# Side-chain swaps in a nanobody against methionine--tRNA ligase

Target, methionine--tRNA ligase: MVTIEDFSKIELRIGKIVEVEDLEGAKKPIYAMKVDLGELGIRSIAAGIKDVYSKEQLLGKRVVVVANLDPKRIANFVSEGMVLAAEDESGISLLGPDKELMPGSRVR

Starting nanobody, numbered sequentially rather than by an antibody scheme: QLQLVESGGGLVQAGGSMRLSCAASRNIIGYGMGWHRQAPGKQRELVAKIVGDRTYYADSVKGRFTISRDNTKNTVYLQMNSLKVEDTAVYYCAARDLFILLLYWGQGTQVTVSS

Co-folded model of the target and the binder:
């Protein structure tokens, strides 16, 4: 079991994907994205979702981002956050707001 | 980068048992691990997955198959009991990186269930 205090340690924000490119130097199908987090700035975020999403589907999409994780290096790229997804037997789906919200909006 | 190698497949009679193993080339703690299968002429389907302490099973195998993992050995197992001819397929180990969502596949191991 986790506490509400534990949950509150995770900083969740609405991001808007503003750029999607193939991650250079990666041998695996990974996107390098720029995600606008409003007051937190634009983050460089890697995601291995090319098998599920095209660049057109991602551009402009609102997503939920974990903004306070330690950065992770993938090849020569440093990922500065994590997009949230859900998965069932049919595959994965990115999580986002039901309504259009400003980049950087808090998620609780 | 992450390499997955399945083993333990082969020929087994209906009603029998078999255990598949999937050796990972590195630590699997940050990954959701699973088994998929593909019968001839069919699409690959999820059989079982394990993420942390949570497991999921396809209805067709529930109660007969058990997924488990040993993080100290970087290995995932699929115990298959009460095997049926319709379980015949190539079984693939899969790993999903929980941070970047990238999906890795093994090369597969053949399981053939004879009547």
């Amino acid at each position: 079991m986790v506490t509400i205090e534990d949950f509150s340690k995770i900083e969740l924000r609405i991001g808007k994907i503003v750029e999607v490119e193939d991650l250079e130097g990666a041998k695996k199908p990974i996107y390098a994205m720029k995600v606008d987090l409003g007051e937190l700035g634009i983050r460089s975020i890697a995601a291995g979702i090319k098998d599920v999403y095209s660049k057109e589907q991602l551009l402009g999409k609102r997503v939920v981002v974990v903004a306070n994780l330690d950065p992770k290096r993938i090849a020569n790229f440093v990922s500065e956050g994590m997009v949230l997804a859900a998965e069932d037997e049919s595959g994965i789906s990115l999580l986002g707001p039901d309504k259009e919200l400003m980049p950087g909006s808090r998620v609780r | 980068q992450l390499q997955l190698v399945e083993s333990g497949g082969g020929l087994v009679q209906a009603g029998g048992s078999m255990r598949l193993s999937c050796a990972a080339s590195r630590n699997i703690i940050g990954y959701g691990m699973g088994w998929h299968r593909q019968a001839p002429g069919k699409q690959r389907e999820l059989v079982a997955k394990i993420v942390g302490d949570r497991t999921y099973y396809a209805d067709s195998v529930k109660g007969r198959f058990t997924i488990s993992r040993d993080n100290t050995k970087n290995t995932v197992y699929l115990q298959m009991n009460s095997l049926k001819v319709e379980d015949t397929a190539v079984y693939y180990c899969a790993a999903r990186d929980l941070f970047i969502l990238l999906l890795y596949w093994g090369q597969g191991t053949q399981v053939t269930v004879s009547s």

All structures and binding outcomes described here were computational predictions, and none was measured.

## K49->Y and I100->N

Binder K49 in CDR2 grazed target E87 and D88, while I100 in CDR3 packed against target A46 and I74 and hydrogen-bonded to G48, backbone to backbone. The double variant scored level with its parent, the starting design, and was not kept. Y49 brushed E87, and N100 lost A46 but retained I74 and the G48 bond. That bond needs no particular side chain, which may explain the tolerance.

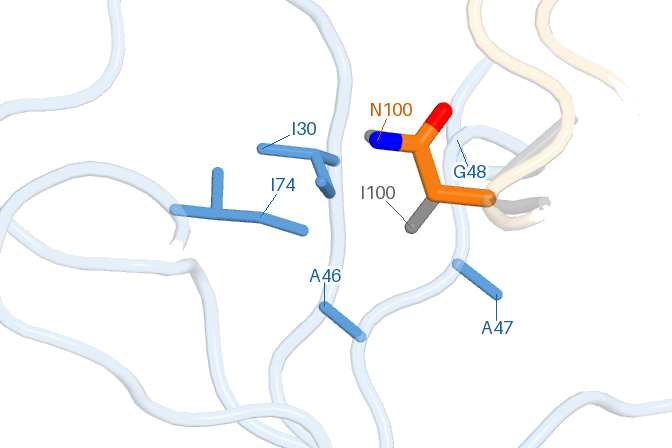
I100->N beside target I30, A46, A47, G48 and I74, with the old side chain gray, the new one orange and target residues blue. Only one of the repeated predictions is pictured each time, with dashes for its possible hydrogen bonds; the text counts only contacts that most of the models share.

## D53->G and L102->A

Binder D53 in CDR2 had no stable target contact, whereas L102 in CDR3 lay against target K28, P29, I30 and G48. Predicted affinity decreased, and the parent stayed. The variant could not be placed reliably on the target. Shortening the leucine plausibly removed useful packing, although the glycine may also have contributed.

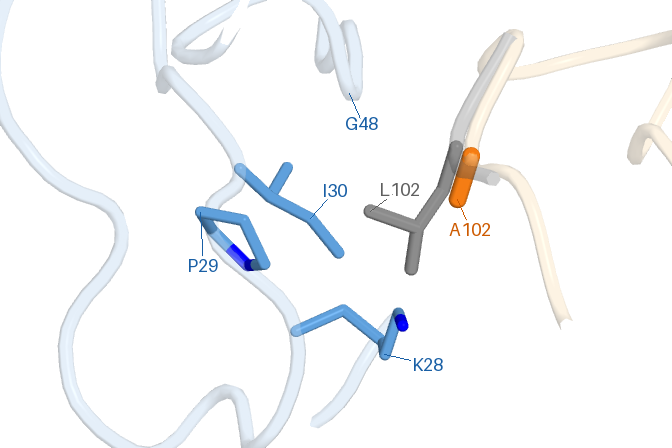
L102->A with target K28, P29, I30 and G48.

## L101->M

In CDR3, binder L101 occupied a hydrophobic patch formed by target I49, A85 and I92. Methionine left predicted affinity essentially unchanged and was not adopted. It covered the same patch and also reached target L94, suggesting that either nonpolar side chain suited the site.

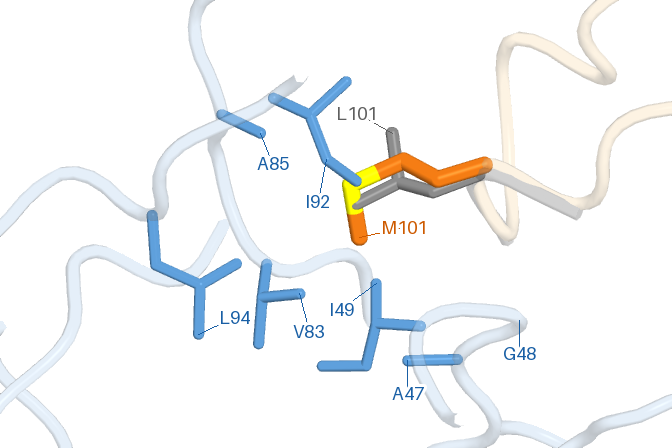
L101->M among target I49, A85, I92 and L94.

## L98->F and L103->M

Both binder residues sat in CDR3 at the fringe of the interface, L98 near target M82 and L103 near target G48 and D51. This variant scored above the parent and replaced it.

The new side chains still made only glancing contact. Elsewhere, binder K49 and V51 settled against target E87, and K49 also met E89. Binder L46 left E89, and the salt bridges from binder R96 to target E87 and binder D97 to target K72 disappeared. The benefit may have been indirect and could not be assigned to either swap.

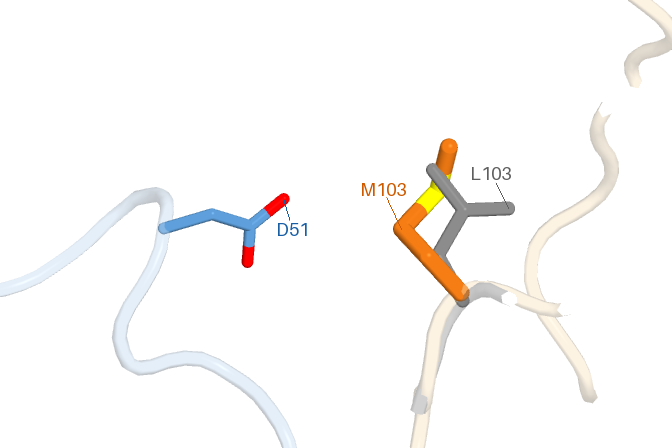
L103->M near target D51.

## L102->E

Glutamate replaced the binder leucine that rested on target K28, P29, I30 and G48. By the model, the variant was less likely to bind, and it was dropped. E102 formed a salt bridge with K28 but lost P29, I30 and G48. The charge pair apparently did not compensate for the leucine's nonpolar fit against these loops.

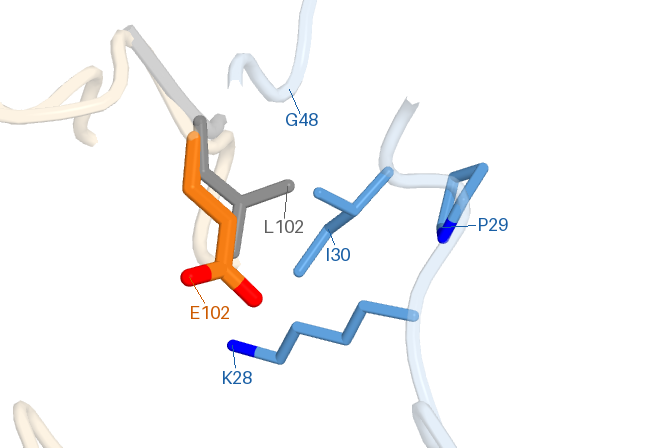
L102->E with target K28, P29, I30 and G48.

## F99->Y

Binder F99 in CDR3 lay against target K72 and M82. The tyrosine variant scored about the same as the parent, which was retained. Y99 kept those contacts and added target L69, but its hydroxyl seemed to offer no net advantage.

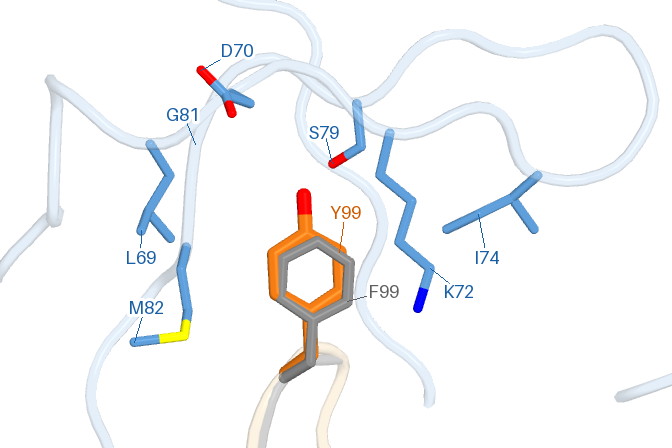
F99->Y near target L69, K72 and M82.

## L102->F

This swap put an aromatic ring where binder L102 met target K28, P29, I30 and G48. Predicted affinity decreased sharply, so leucine stayed. No dependable binding pose emerged, leaving no contacts to explain the loss. One possibility was that the larger, rigid ring fitted poorly between the target loops.

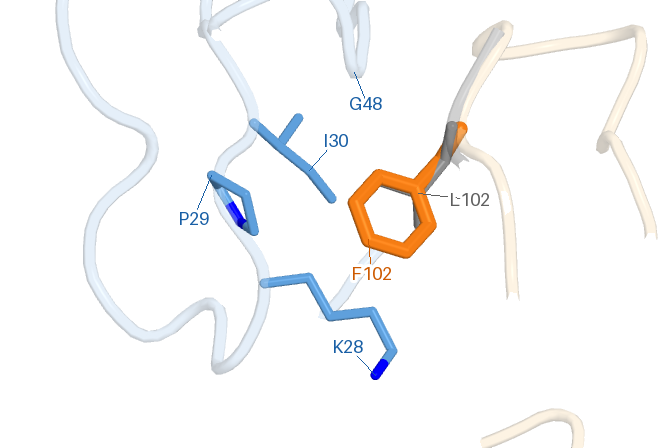
L102->F with target K28, P29, I30 and G48.

## F99->R

Arginine replaced binder F99, whose ring touched target K72 and M82. Predicted affinity increased, and the variant became the parent. R99 packed against target L69 and K72 and hydrogen-bonded to the backbone of target D70 and G81, while binder L101 lost target I92. A long, flexible side chain may have followed this surface better than a ring, with the bonds to backbone carbonyls a possible further help.

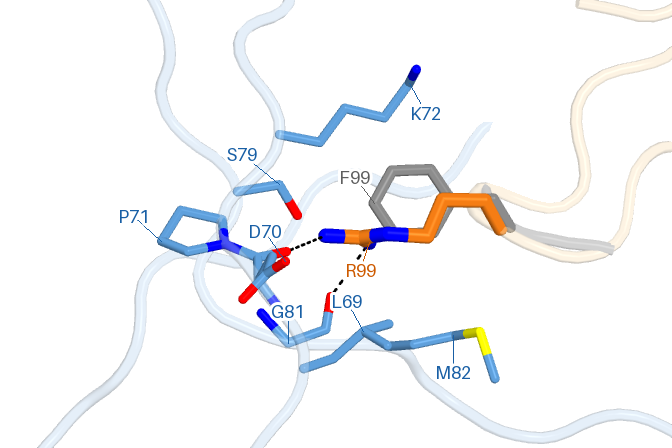
F99->R among target L69, D70, K72, G81 and M82.

## R54->I and M103->L

Binder R54 in CDR2 rested on target E89, and M103, here returned to leucine, skimmed target G48 and D51. The model rated this variant more likely to bind, and both swaps were carried forward.

I54 made no persistent contact, and L103 remained peripheral. Binder L46, Y56 and L101 gained packing on target E89, D88 and I92, respectively, while binder G32, K49 and V51 gave up some contacts with the target's E87 to E89 stretch. This resettling may have produced the gain, but neither swap was tested alone.

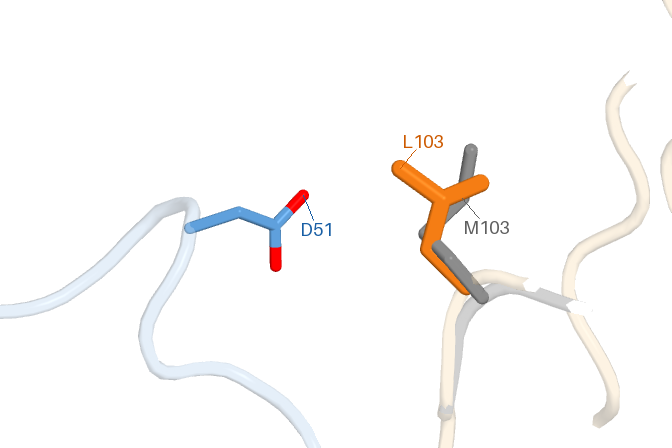
M103->L near target D51.

## Y56->E

In CDR2, binder Y56 lay across target D88 and E89. The glutamate variant scored far below the parent and was discarded. E56 placed a negative charge near E89, and binder K49 and V51 lost their hold on target E87, including the K49 salt bridge. Charge repulsion probably compounded the loss of the ring's packing.

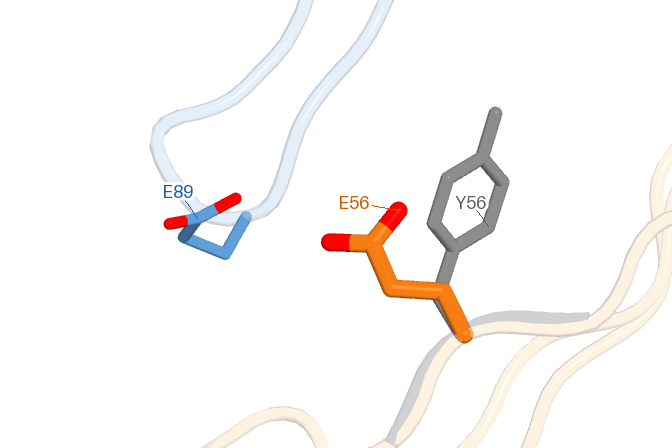
Y56->E near target E89, with the old binder overlaid on the new pose.

## V51->H and R99->Y

Binder V51 in CDR2 touched target E87, while R99 contacted target L69 and K72 and the backbone of D70 and G81. A large decrease in predicted affinity followed, and the parent stayed. H51 hydrogen-bonded to E87, Y99 touched only target M82, and binder L46 lost target E89. Returning to a ring at position 99 probably cost something, but the bulkier histidine could have shared responsibility.

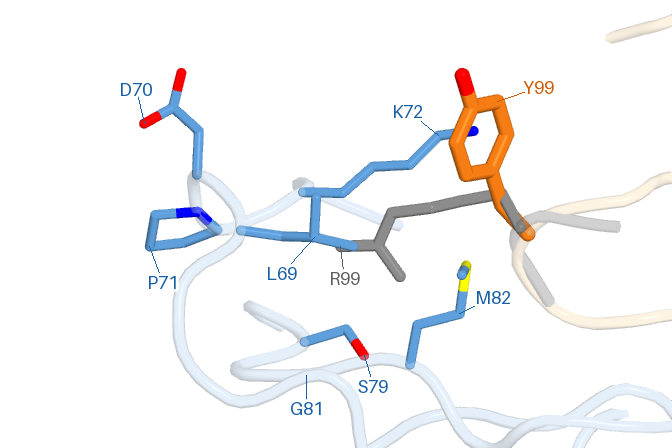
R99->Y among target L69, D70, K72, G81 and M82.

## Y56->H and I100->L

Binder Y56 covered target D88 and E89, and I100 met target I30, A46 and I74 while bonding to the G48 backbone. The variant was much less likely to bind, by the model, and was rejected. L100 preserved all but the I30 contact. H56, however, had no steady partner, and binder K49 disengaged from target E87 and D88. This pointed toward position 56, without excluding a cost at 100.

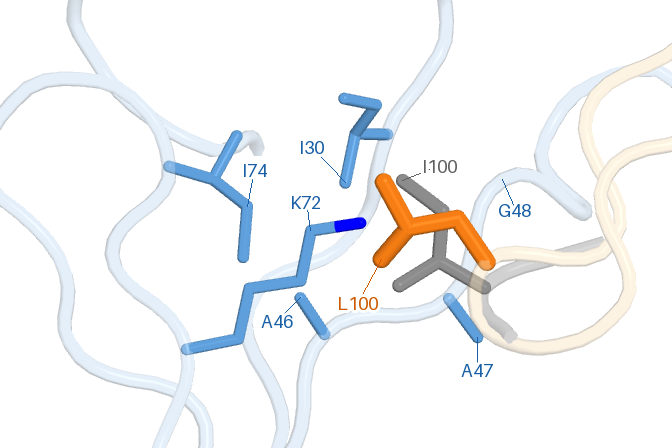
I100->L beside target I30, A46, G48 and I74.

## Y56->I

Isoleucine replaced the binder tyrosine lying on target D88 and E89. Predicted affinity decreased steeply, and tyrosine was retained. I56 still touched both residues, so the contacts did not explain the result. A branched aliphatic side chain may have been a poor substitute for a flat ring with a polar tip.

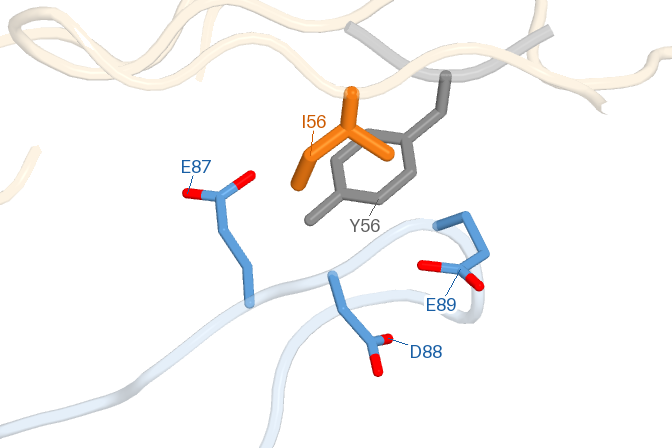
Y56->I beside target E87, D88 and E89.

## L101->Q

This swap introduced an amide where binder L101 met target I49, A85 and I92. The variant scored below the parent and was set aside. Q101 reached the same residues, although binder R99 lost its bond to target G81. Since methionine had been tolerated, the likely cost was burying a polar group in a hydrophobic patch.

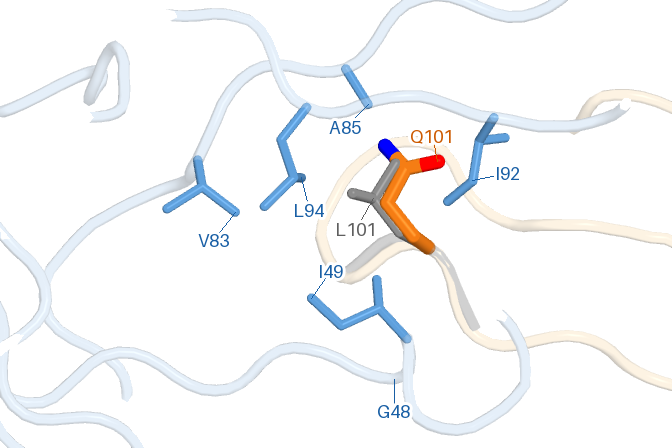
L101->Q among target I49, A85 and I92.

## Y56->R

A positive charge took the place of binder Y56 next to the acidic target residues D88 and E89. Predicted affinity decreased, leaving the parent in place. R56 packed only against E89, which gained contact with binder K49 and lost it with L46. Complementary charge may have softened the loss relative to glutamate or isoleucine, but apparently could not replace the tyrosine's fit.

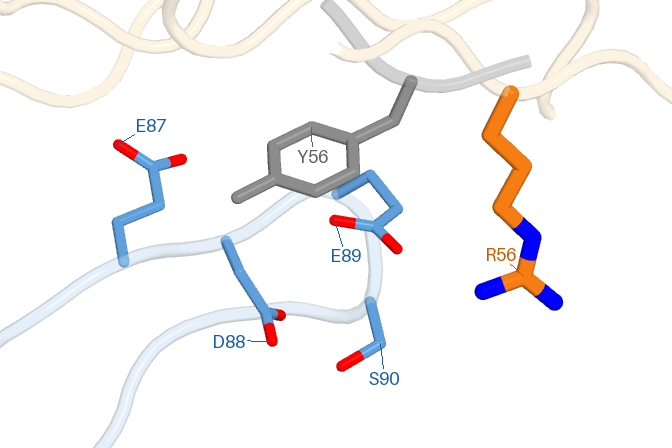
Y56->R beside target E87, D88, E89 and S90.

## K49->H and L102->Y

Binder K49 formed a salt bridge with target E87 and a hydrogen bond to the D88 backbone, while L102 sat on target K28, P29, I30 and G48. Together the swaps scored far below the parent, and neither was kept. H49 had no lasting contact, Y102 lost I30, and binder V51 and Y56 lost target E87 and D88, respectively. Either removing the lysine's charge or adding a ring at 102, where phenylalanine had fared badly, could have been responsible.

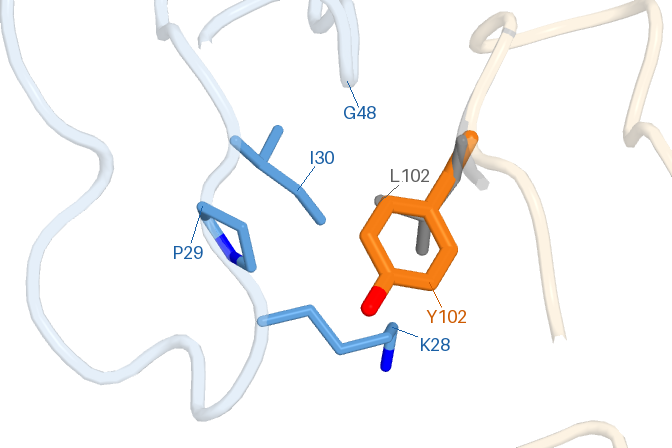
L102->Y with target K28, P29, I30 and G48.

## G32->S

Binder G32 in CDR1 made only marginal contact with target E87. With serine, the design was more likely to bind, by the model, and became the parent. S32 hydrogen-bonded to E87, while binder R99 gained target M82 and I100 lost target I30. The small hydroxyl probably helped by giving the carboxylate another donor with little added bulk.

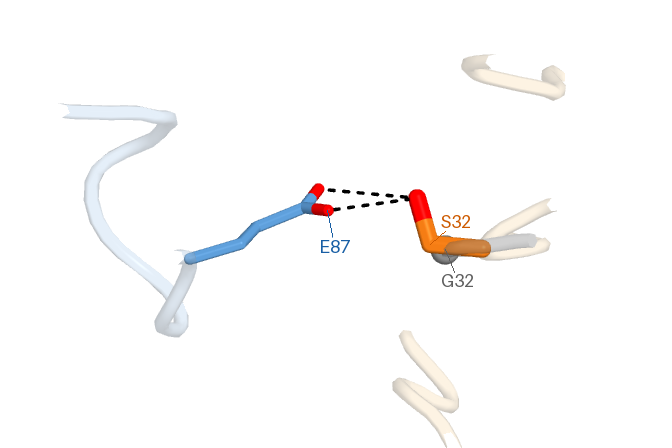
G32->S beside target E87.

## R99->M

Binder R99 packed against target L69, K72 and M82 and bonded to the backbone of D70 and G81. Methionine scored on a par with the parent and was not adopted. M99 touched only M82, while binder I100 regained target I30. The contacts did not readily explain this tolerance, which suggested that a long, flexible chain mattered more than arginine's hydrogen bonds.

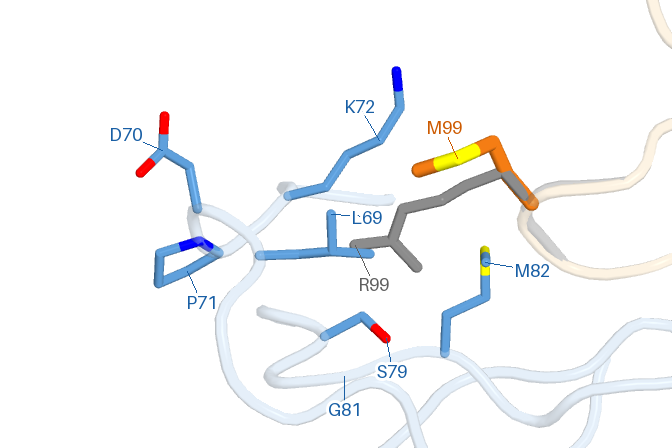
R99->M among target L69, D70, K72, G81 and M82.

## The design with G32->S, R54->I, L98->F and F99->R

The best design carried these four swaps, with position 103 back at its original leucine. It scored far above the starting nanobody, and its interface was predicted with confidence.

Final sequence: QLQLVESGGGLVQAGGSMRLSCAASRNIIGYSMGWHRQAPGKQRELVAKIVGDITYYADSVKGRFTISRDNTKNTVYLQMNSLKVEDTAVYYCAARDFRILLLYWGQGTQVTVSS

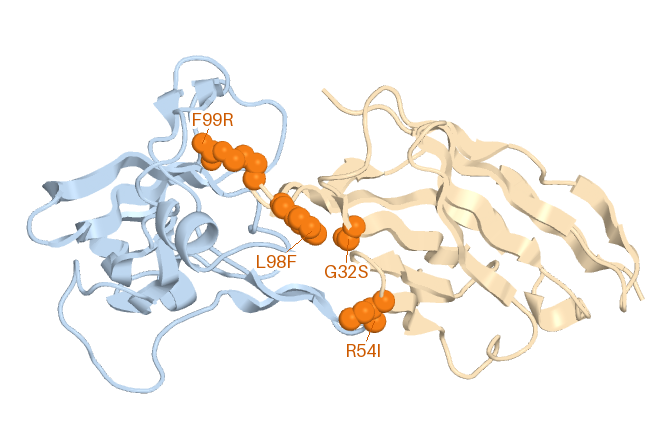
The whole final complex, with the target pale blue, the binder pale orange and side chains that differ from the start as orange spheres.

In CDR3, the predictions favored nonpolar side chains of suitable shape. Binder position 102 did best with leucine against target K28, P29, I30 and G48, and position 101 with leucine or methionine against target I49, A85 and I92. Position 100 supplied a backbone bond to G48, and position 99 suited flexible arginine or methionine better than a ring.

Along the target's acidic E87 to E89 stretch, the predictions favored tyrosine at binder position 56 and a small hydrogen-bond donor, serine, at 32. Binder K49 and V51 supported this contact, although neither was swapped alone. The predictions argued against glutamate or an aromatic ring at 102, a polar amide at 101, and every tested replacement for Y56, even one whose charge complemented the target.